# Fitting a nanobody to a charged helical face of a P-II protein

How do you bind a surface where acids and lysines crowd around a few nonpolar side chains? Burying a charge costs hydration, so a binder has to balance ion pairing against hydrophobic contact. That is the problem posed by this largely helical site on a P-II family nitrogen regulator from Spirochaetota.

Target: MWKKIEAIIRPYKIQKIITELEKLNVFFYLEDSKGFGKRLSPLSLYQSEKAPVIETLPRTKITILCPDAQVEPIVSIILEDGNTGIVGDGKIFIQTIEKIIDIYKQEING

Starting nanobody: DVQLQESGGGLVQAGGSLRLSCAASGSILSFKMIGWWRQAPGKEREFVARIFKNTSIYLADSVKGRFTISIDSAENTLALQMNRLKPEDTAVYYCFALYKSLYWGQGTQVTVSS

Predicted structure:
């Protein structure tokens, strides 16, 4: 059974994660994204009456396609290598894939 | 190349205990991750437990509180202590390691009779 793992992580953590994922010989790809939190810095309230606008933060989304047996090693890599201990380290989403079709080969991977 | 060999499986009554061992040909302390999967008949493999960078332990919710995972660095072995076994724990148990690639052993059968 095939799984899709999507992880939203800090951009500067991506190189270490990719290095470990290459050892697993899995297909993955990267997308730039932007995220935002609902948190405002208390210090921004000491400025003028115009509060700072909440800004989006750059994030990297990595999408991995793997057999179910590889899910736990992959999740463990992302959890350990993507963690700073600071709020905003990201999220991991895991979904079952019903079917994968290779466009070039026109075959179902399964 | 890393070779992994499991041992310690067998037949046990529900409520009983077993200790699985996994011997590795390379230094376990150099692995990024080492742990256990299991596969019940007609089911997919499921994660059981792992040690990451020889210090961070994680156990699946289904075994937490009943199973303990550890490394014996002197013997260069990984152990899985399985207590209060249930029929649902019946499976082939596989040792796995992440180093230069992902390696796993051939498995050891654990059968828990009701």
């Amino acid at each position: 059974m095939w799984k899709k793992i999507e992880a939203i992580i800090r951009p500067y953590k991506i190189q270490k994660i990719i290095t470990e994922l290459e050892k697993l010989n899995v297909f993955f790809y990267l997308e730039d994204s932007k995220g935002f939190g609902k948190r405002l810095s208390p210090l921004s309230l000491y400025q003028s009456e115009k509060a700072p606008v909440i800004e989006t933060l750059p994030r990297t989304k990595i999408t991995i396609l793997c057999p179910d047996a590889q899910v736990e090693p992959i999740v463990s890599i992302i959890l350990e290598d993507g963690n700073t201990g600071i709020v905003g380290d990201g999220k991991i989403f895991i979904q079952t894939i019903e079917k994968i079709i290779d466009i070039y080969k026109q075959e179902i991977n399964g | 190349d890393v070779q992994l060999q499991e041992s310690g499986g067998g037949l046990v009554q529900a409520g009983g205990s077993l200790r699985l061992s996994c011997a590795a040909s390379g230094s376990i302390l150099s692995f990024k991750m080492i742990g256990w999967w299991r596969q019940a008949p007609g089911k997919e493999r499921e994660f059981v437990a792992r040690i990451f960078k020889n210090t961070s332990i994680y156990l699946a919710d289904s075994v937490k509180g009943r199973f303990t995972i550890s490394i014996d660095s002197a013997e260069n072995t990984l152990a899985l202590q399985m207590n209060r076994l249930k029929p649902e724990d019946t499976a082939v148990y596989y040792c796995f390691a992440l180093y230069k690639s992902l390696y796993w052993g051939q498995g050891t059968q654990v059968t828990v009779s009701s």

All structures and effects on binding here come from computation, not experiment. Numbering is sequential along each chain rather than by antibody convention. Substitutions are always in the nanobody, and each design is built on and compared with the best so far, the incumbent.

## 1. R50→Y and F52→Y

In CDR2, R50 hydrogen-bonds to target S76 and ion-pairs with E80, while F52 lies against target S76, I77 and E80. Predicted binding is weaker, with no reliable pose. Losing the positive charge or adding a hydroxyl to the ring could each be responsible.

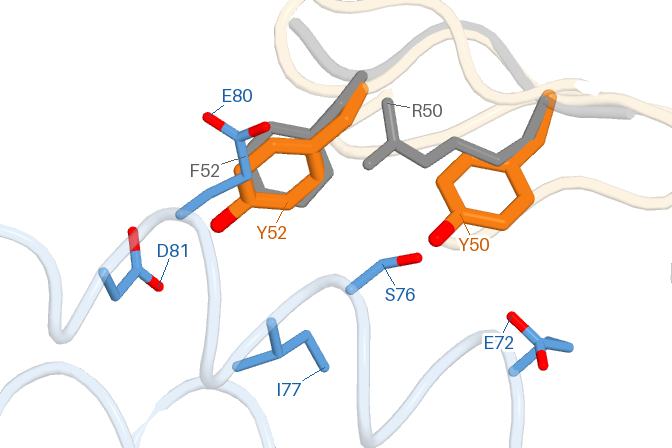
R50→Y and F52→Y overlaid on the earlier pose near target S76, I77 and E80, with old side chains gray, new ones orange and target residues blue. Dashes in these pictures mark polar contacts in a single prediction; the text goes by what most predictions agree on, which may be fewer bonds.

## 2. L98→K and S101→R

In CDR3, L98 contacts target L24 and I77, and S101 grazes target K23. The predicted effect is negative, and the pose is uncertain. Plausibly, lysine suits the nonpolar patch poorly, or arginine repels K23.

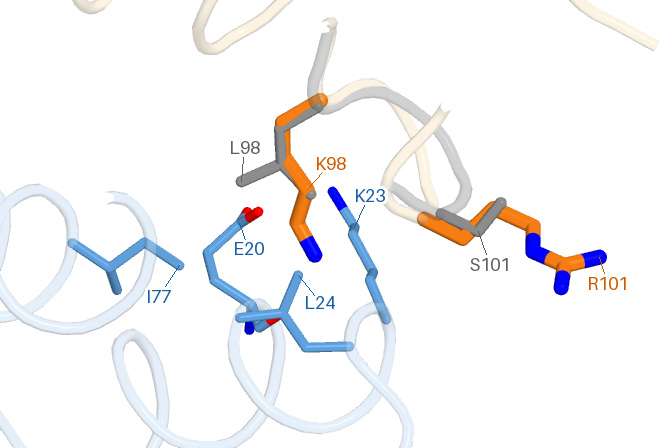
L98→K and S101→R overlaid on the earlier pose near target K23, L24 and I77.

## 3. F52→S and L102→R

F52 covers target S76, I77 and E80, while L102 in CDR3 touches target L24 and P73. Predicted binding is reduced, and the model cannot settle on a placement. Both substitutions remove hydrophobic surface, which may explain the loss.

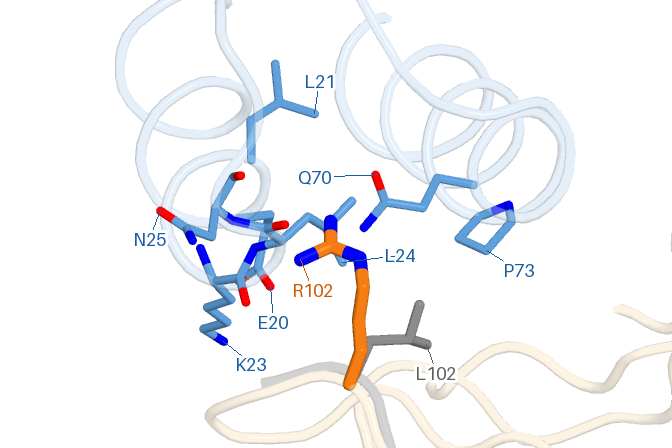
L102→R overlaid on the earlier pose near target L24 and P73.

## 4. M33→L and L102→Q

M33 in CDR1 rests against target P73 and S76, and L102 against target L24 and P73. Predicted binding is stronger, making this the incumbent. L33 retains P73, while Q102 stays against L24 and hydrogen-bonds to its backbone. An amide may suit this spot by combining contact with a polar bond, though neither substitution is tested alone.

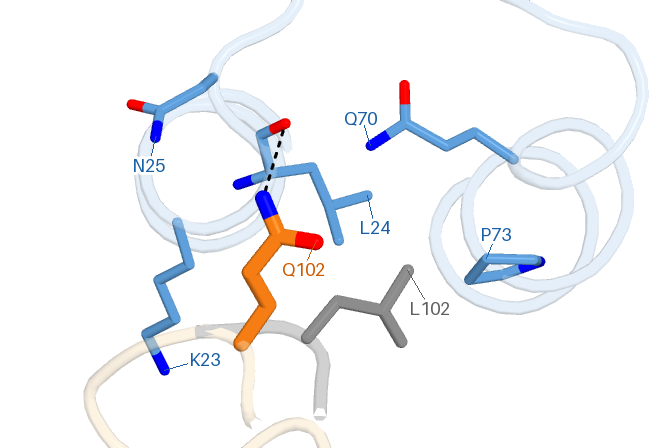
L102→Q near target K23, L24 and P73.

## 5. K100→D and Q102→D

K100 in CDR3 only brushes target K23, whereas Q102 touches target L24 and bonds to its backbone. The pair is predicted to be very harmful, leaving no dependable pose. Aspartate is shorter than glutamine and lacks its side-chain hydrogen-bond donor, a possible cause that cannot be separated from the charge reversal at 100.

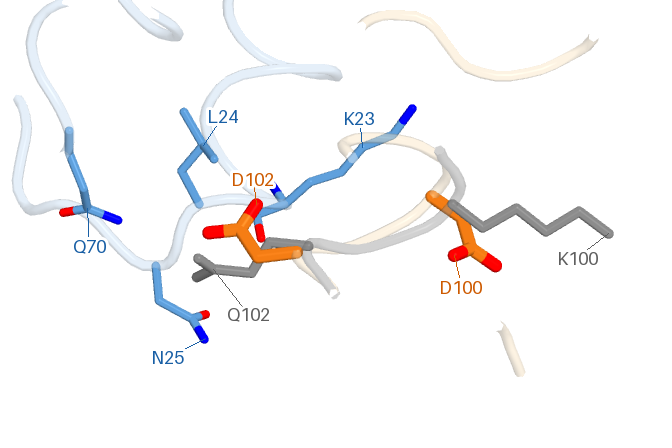
K100→D and Q102→D overlaid on the earlier pose near target K23 and L24.

## 6. Y99→H and Q102→L

Y99 in CDR3 makes a backbone hydrogen bond to target K23, and Q102 bonds to the backbone of target L24. By the model, this design is far less likely to bind, and its placement is unclear. Leucine cannot supply the amide's bond, but the starting design docks with L102, so H99 or the combination with L33 may also matter.

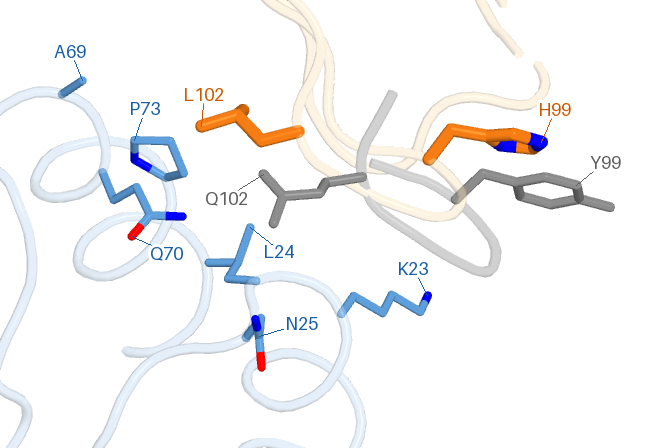
Y99→H and Q102→L near target K23, L24 and Q70.

## 7. R50→Q and F52→H

In the incumbent, R50 pairs with target E72 and hydrogen-bonds to S76, while F52 still covers target S76, I77 and E80. Predicted binding is much weaker, without a trustworthy pose. As in design 1, losing the cation and making the ring more polar are confounded.

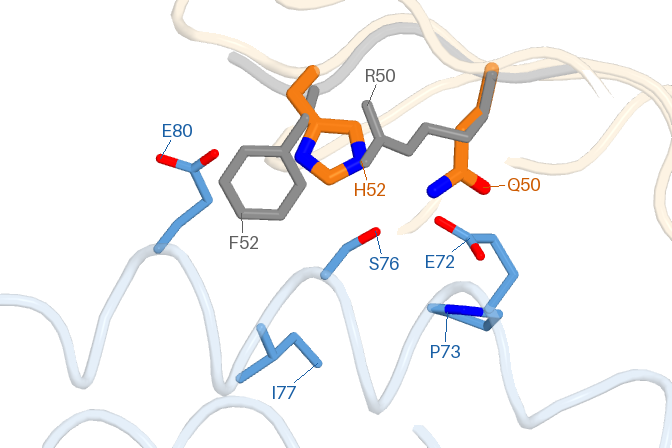
R50→Q and F52→H overlaid on the earlier pose near target E72, S76, I77 and E80.

## 8. F96→A and K100→Y

F96 in CDR3 sits against target P73, and K100 skims target K23. The predicted effect is strongly negative, and no convincing pose emerges. Alanine probably leaves a gap beside the proline, although the bulky tyrosine could contribute.

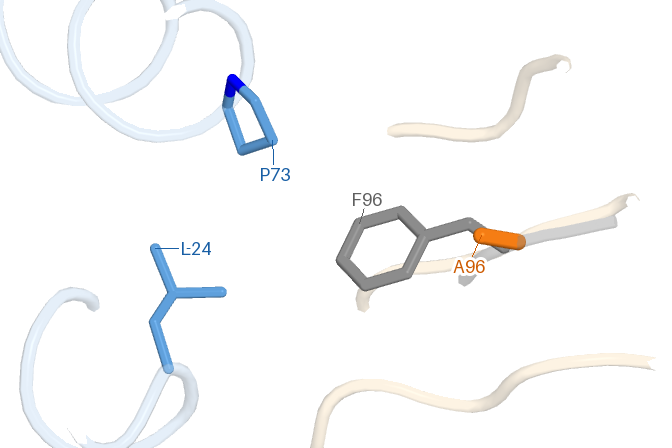
F96→A near target L24 and P73.

## 9. K53→N and Y58→R

In CDR2, K53 pairs with target D81 but sits near the like charge of target K16, and Y58 leans on target E72. Predicted binding is improved, and this design becomes the incumbent.

N53 has no persistent target contact, while R58 forms a salt bridge with E72. Elsewhere, framework W37 gains contact with target E72, R50 pairs with target E80, and Q102 bonds to target Q70. The gain may reflect the new ion pairs, relief from K16 repulsion, or both.

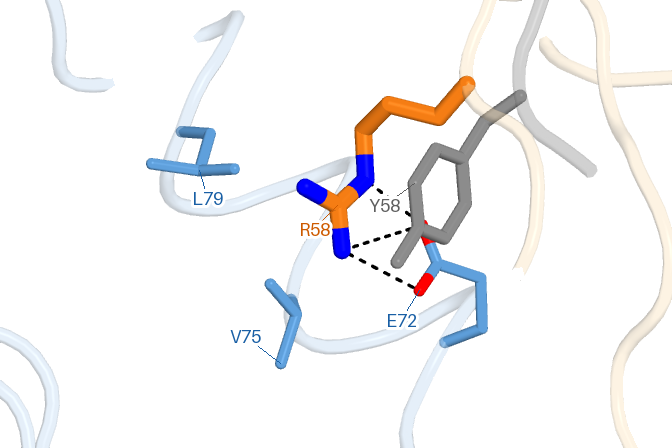
Y58→R near target E72, V75 and L79.

## 10. S56→K and R58→Y

S56 in CDR2 hydrogen-bonds to target E80, and R58 pairs with target E72. Together the substitutions are predicted to be harmful. K56 forms a salt bridge with E80, while Y58 touches E72 without the charge pairing. Salt bridges may therefore not be interchangeable here, though either substitution could carry the penalty.

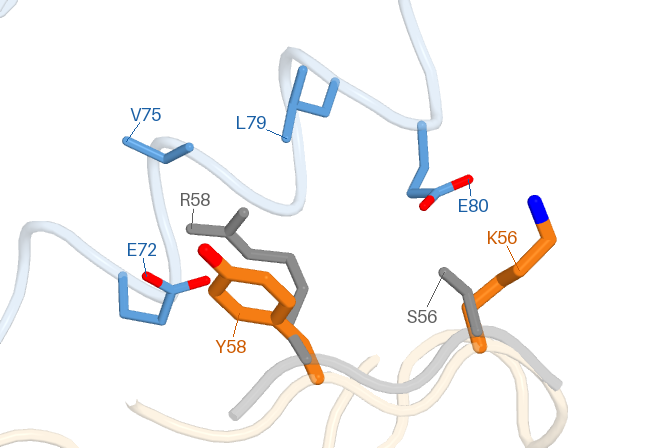
S56→K and R58→Y near target E72 and E80.

## 11. S101→E

S101 lies at the fringe of target K23. Predicted binding is essentially unchanged, so the incumbent stays. E101 also only grazes the lysine, suggesting that opposite charges gain little without a close approach.

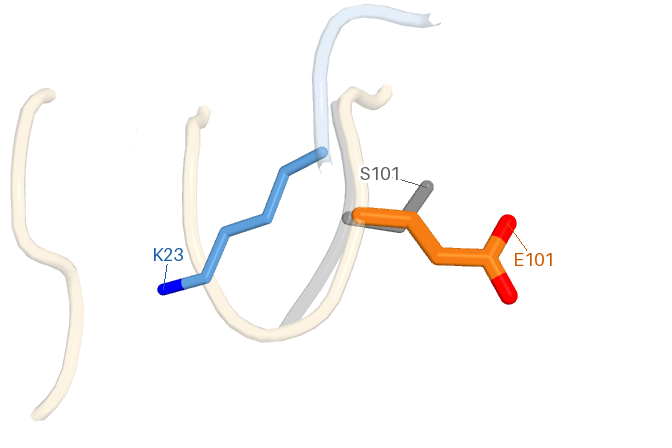
S101→E beside target K23.

## 12. S101→G

The same serine, marginally touching target K23, now loses its side chain. This is predicted to be harmless but no real help, and the incumbent keeps S101. Glycine has similarly faint contact, so the hydroxyl appears dispensable.

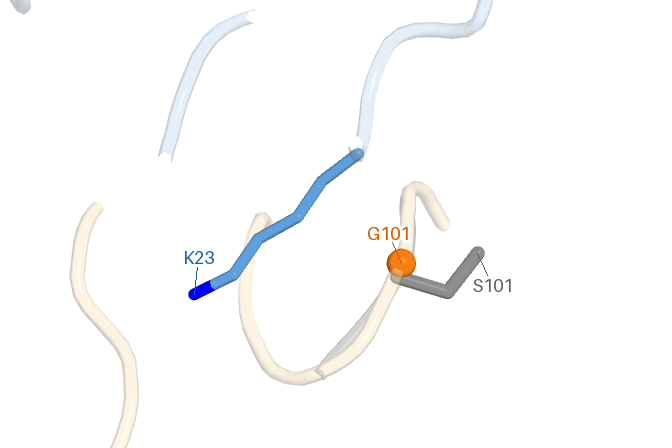
S101→G beside target K23.

## 13. K100→N

K100 makes only glancing contact with target K23. The predicted effect is about neutral, and K100 stays. N100 remains peripheral too. This points toward the partner substitutions in designs 5 and 8, without clearing aspartate or tyrosine at 100.

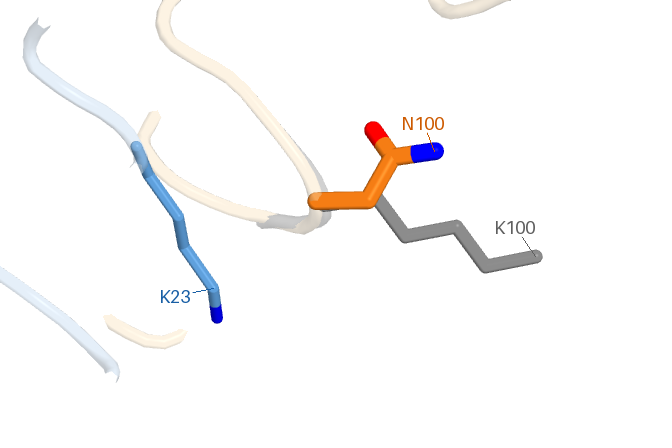
K100→N beside target K23.

## 14. K32→R

K32 in CDR1 touches target E20 and pairs with D81, close to the target's positive K16. The substitution is predicted to be helpful and enters the incumbent. R32 bridges both E20 and D81, probably because its broad guanidinium group spans the acids more easily, although K16 remains nearby.

Other contacts shift too. R50 and R58 settle against target E72, and Q102 gains a backbone-to-backbone bond with target K23. Framework E44 loses its unfavorable proximity to target D68, while R50 and S56 give up their bonds to target E80.

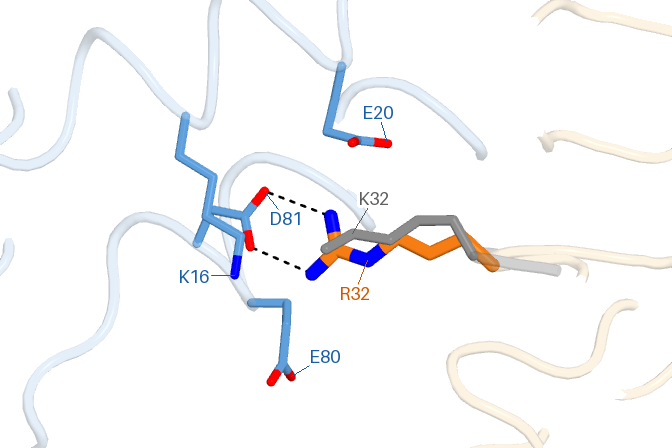
K32→R near target K16, E20 and D81.

## 15. F52→K

F52 spreads across target S76, I77 and E80. Predicted binding is sharply reduced. K52 keeps only S76 and forms no salt bridge with E80, and Q102 loses its backbone bond to target K23. This isolated change suggests that the broad nonpolar ring matters, consistent with the losses in designs containing tyrosine, serine or histidine here.

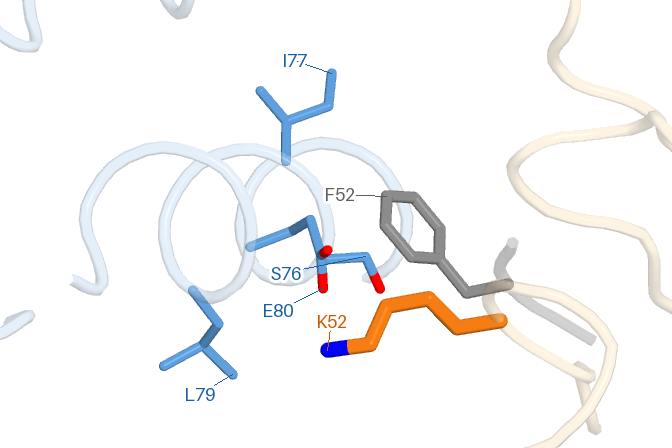
F52→K near target S76, I77 and E80.

## 16. L33→V

L33 rests on target P73. With valine, the nanobody is less likely to bind, by the model. V33 has no lasting target contact, presumably because it lacks the reach of leucine or methionine.

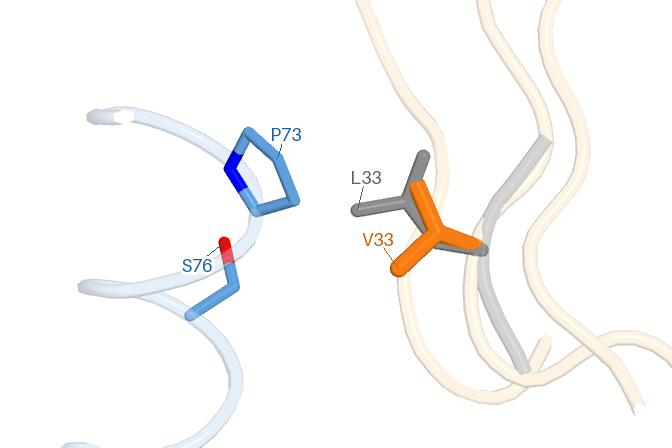
L33→V near target P73 and S76.

## 17. L98→I

L98 contacts target K23, L24 and I77. Predicted binding is about the same, and the incumbent retains leucine. I98 keeps K23 and L24 but loses I77, so that particular contact seems expendable.

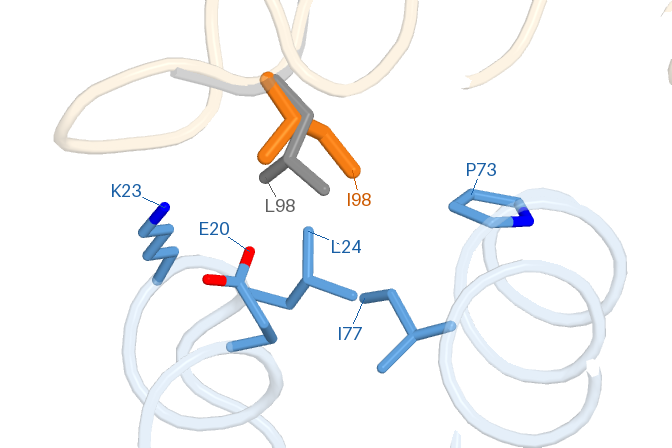
L98→I near target K23, L24 and I77.

## What this target wants

The best design overall is number 14, carrying K32→R, M33→L, K53→N, Y58→R and L102→Q. Its interface is confidently modelled, and its predicted binding is far stronger than the starting nanobody's.

Final nanobody: DVQLQESGGGLVQAGGSLRLSCAASGSILSFRLIGWWRQAPGKEREFVARIFNNTSIRLADSVKGRFTISIDSAENTLALQMNRLKPEDTAVYYCFALYKSQYWGQGTQVTVSS

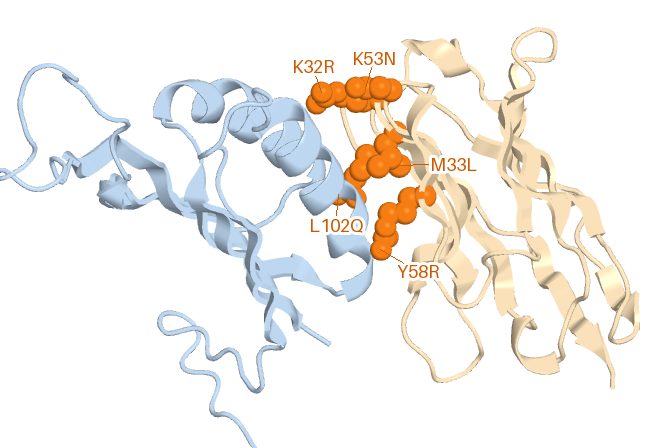
The final complex, with the target pale blue, the nanobody pale orange and side chains that differ from the start as orange spheres.

The predictions favor nonpolar coverage of the helices: F52 over target S76 and I77, L33 and F96 against target P73, and leucine or isoleucine at 98 against target L24. Framework W37 and F47 add contact around target E72, but are never varied.

Around this patch, they favor arginines that reach acids: R32 at target E20 and D81, and R50 and R58 at target E72. Y99 and Q102 hydrogen-bond around target K23 and L24. Only R32 among these polar positions has its benefit isolated; evidence for the others comes from paired changes.

The predictions argue against lysine at 52 and a short side chain at 33 and, less directly, against shrinking F96 or putting charge at 98 or 102. Positions 100 and 101 tolerate the single substitutions tried but offer no predicted gain.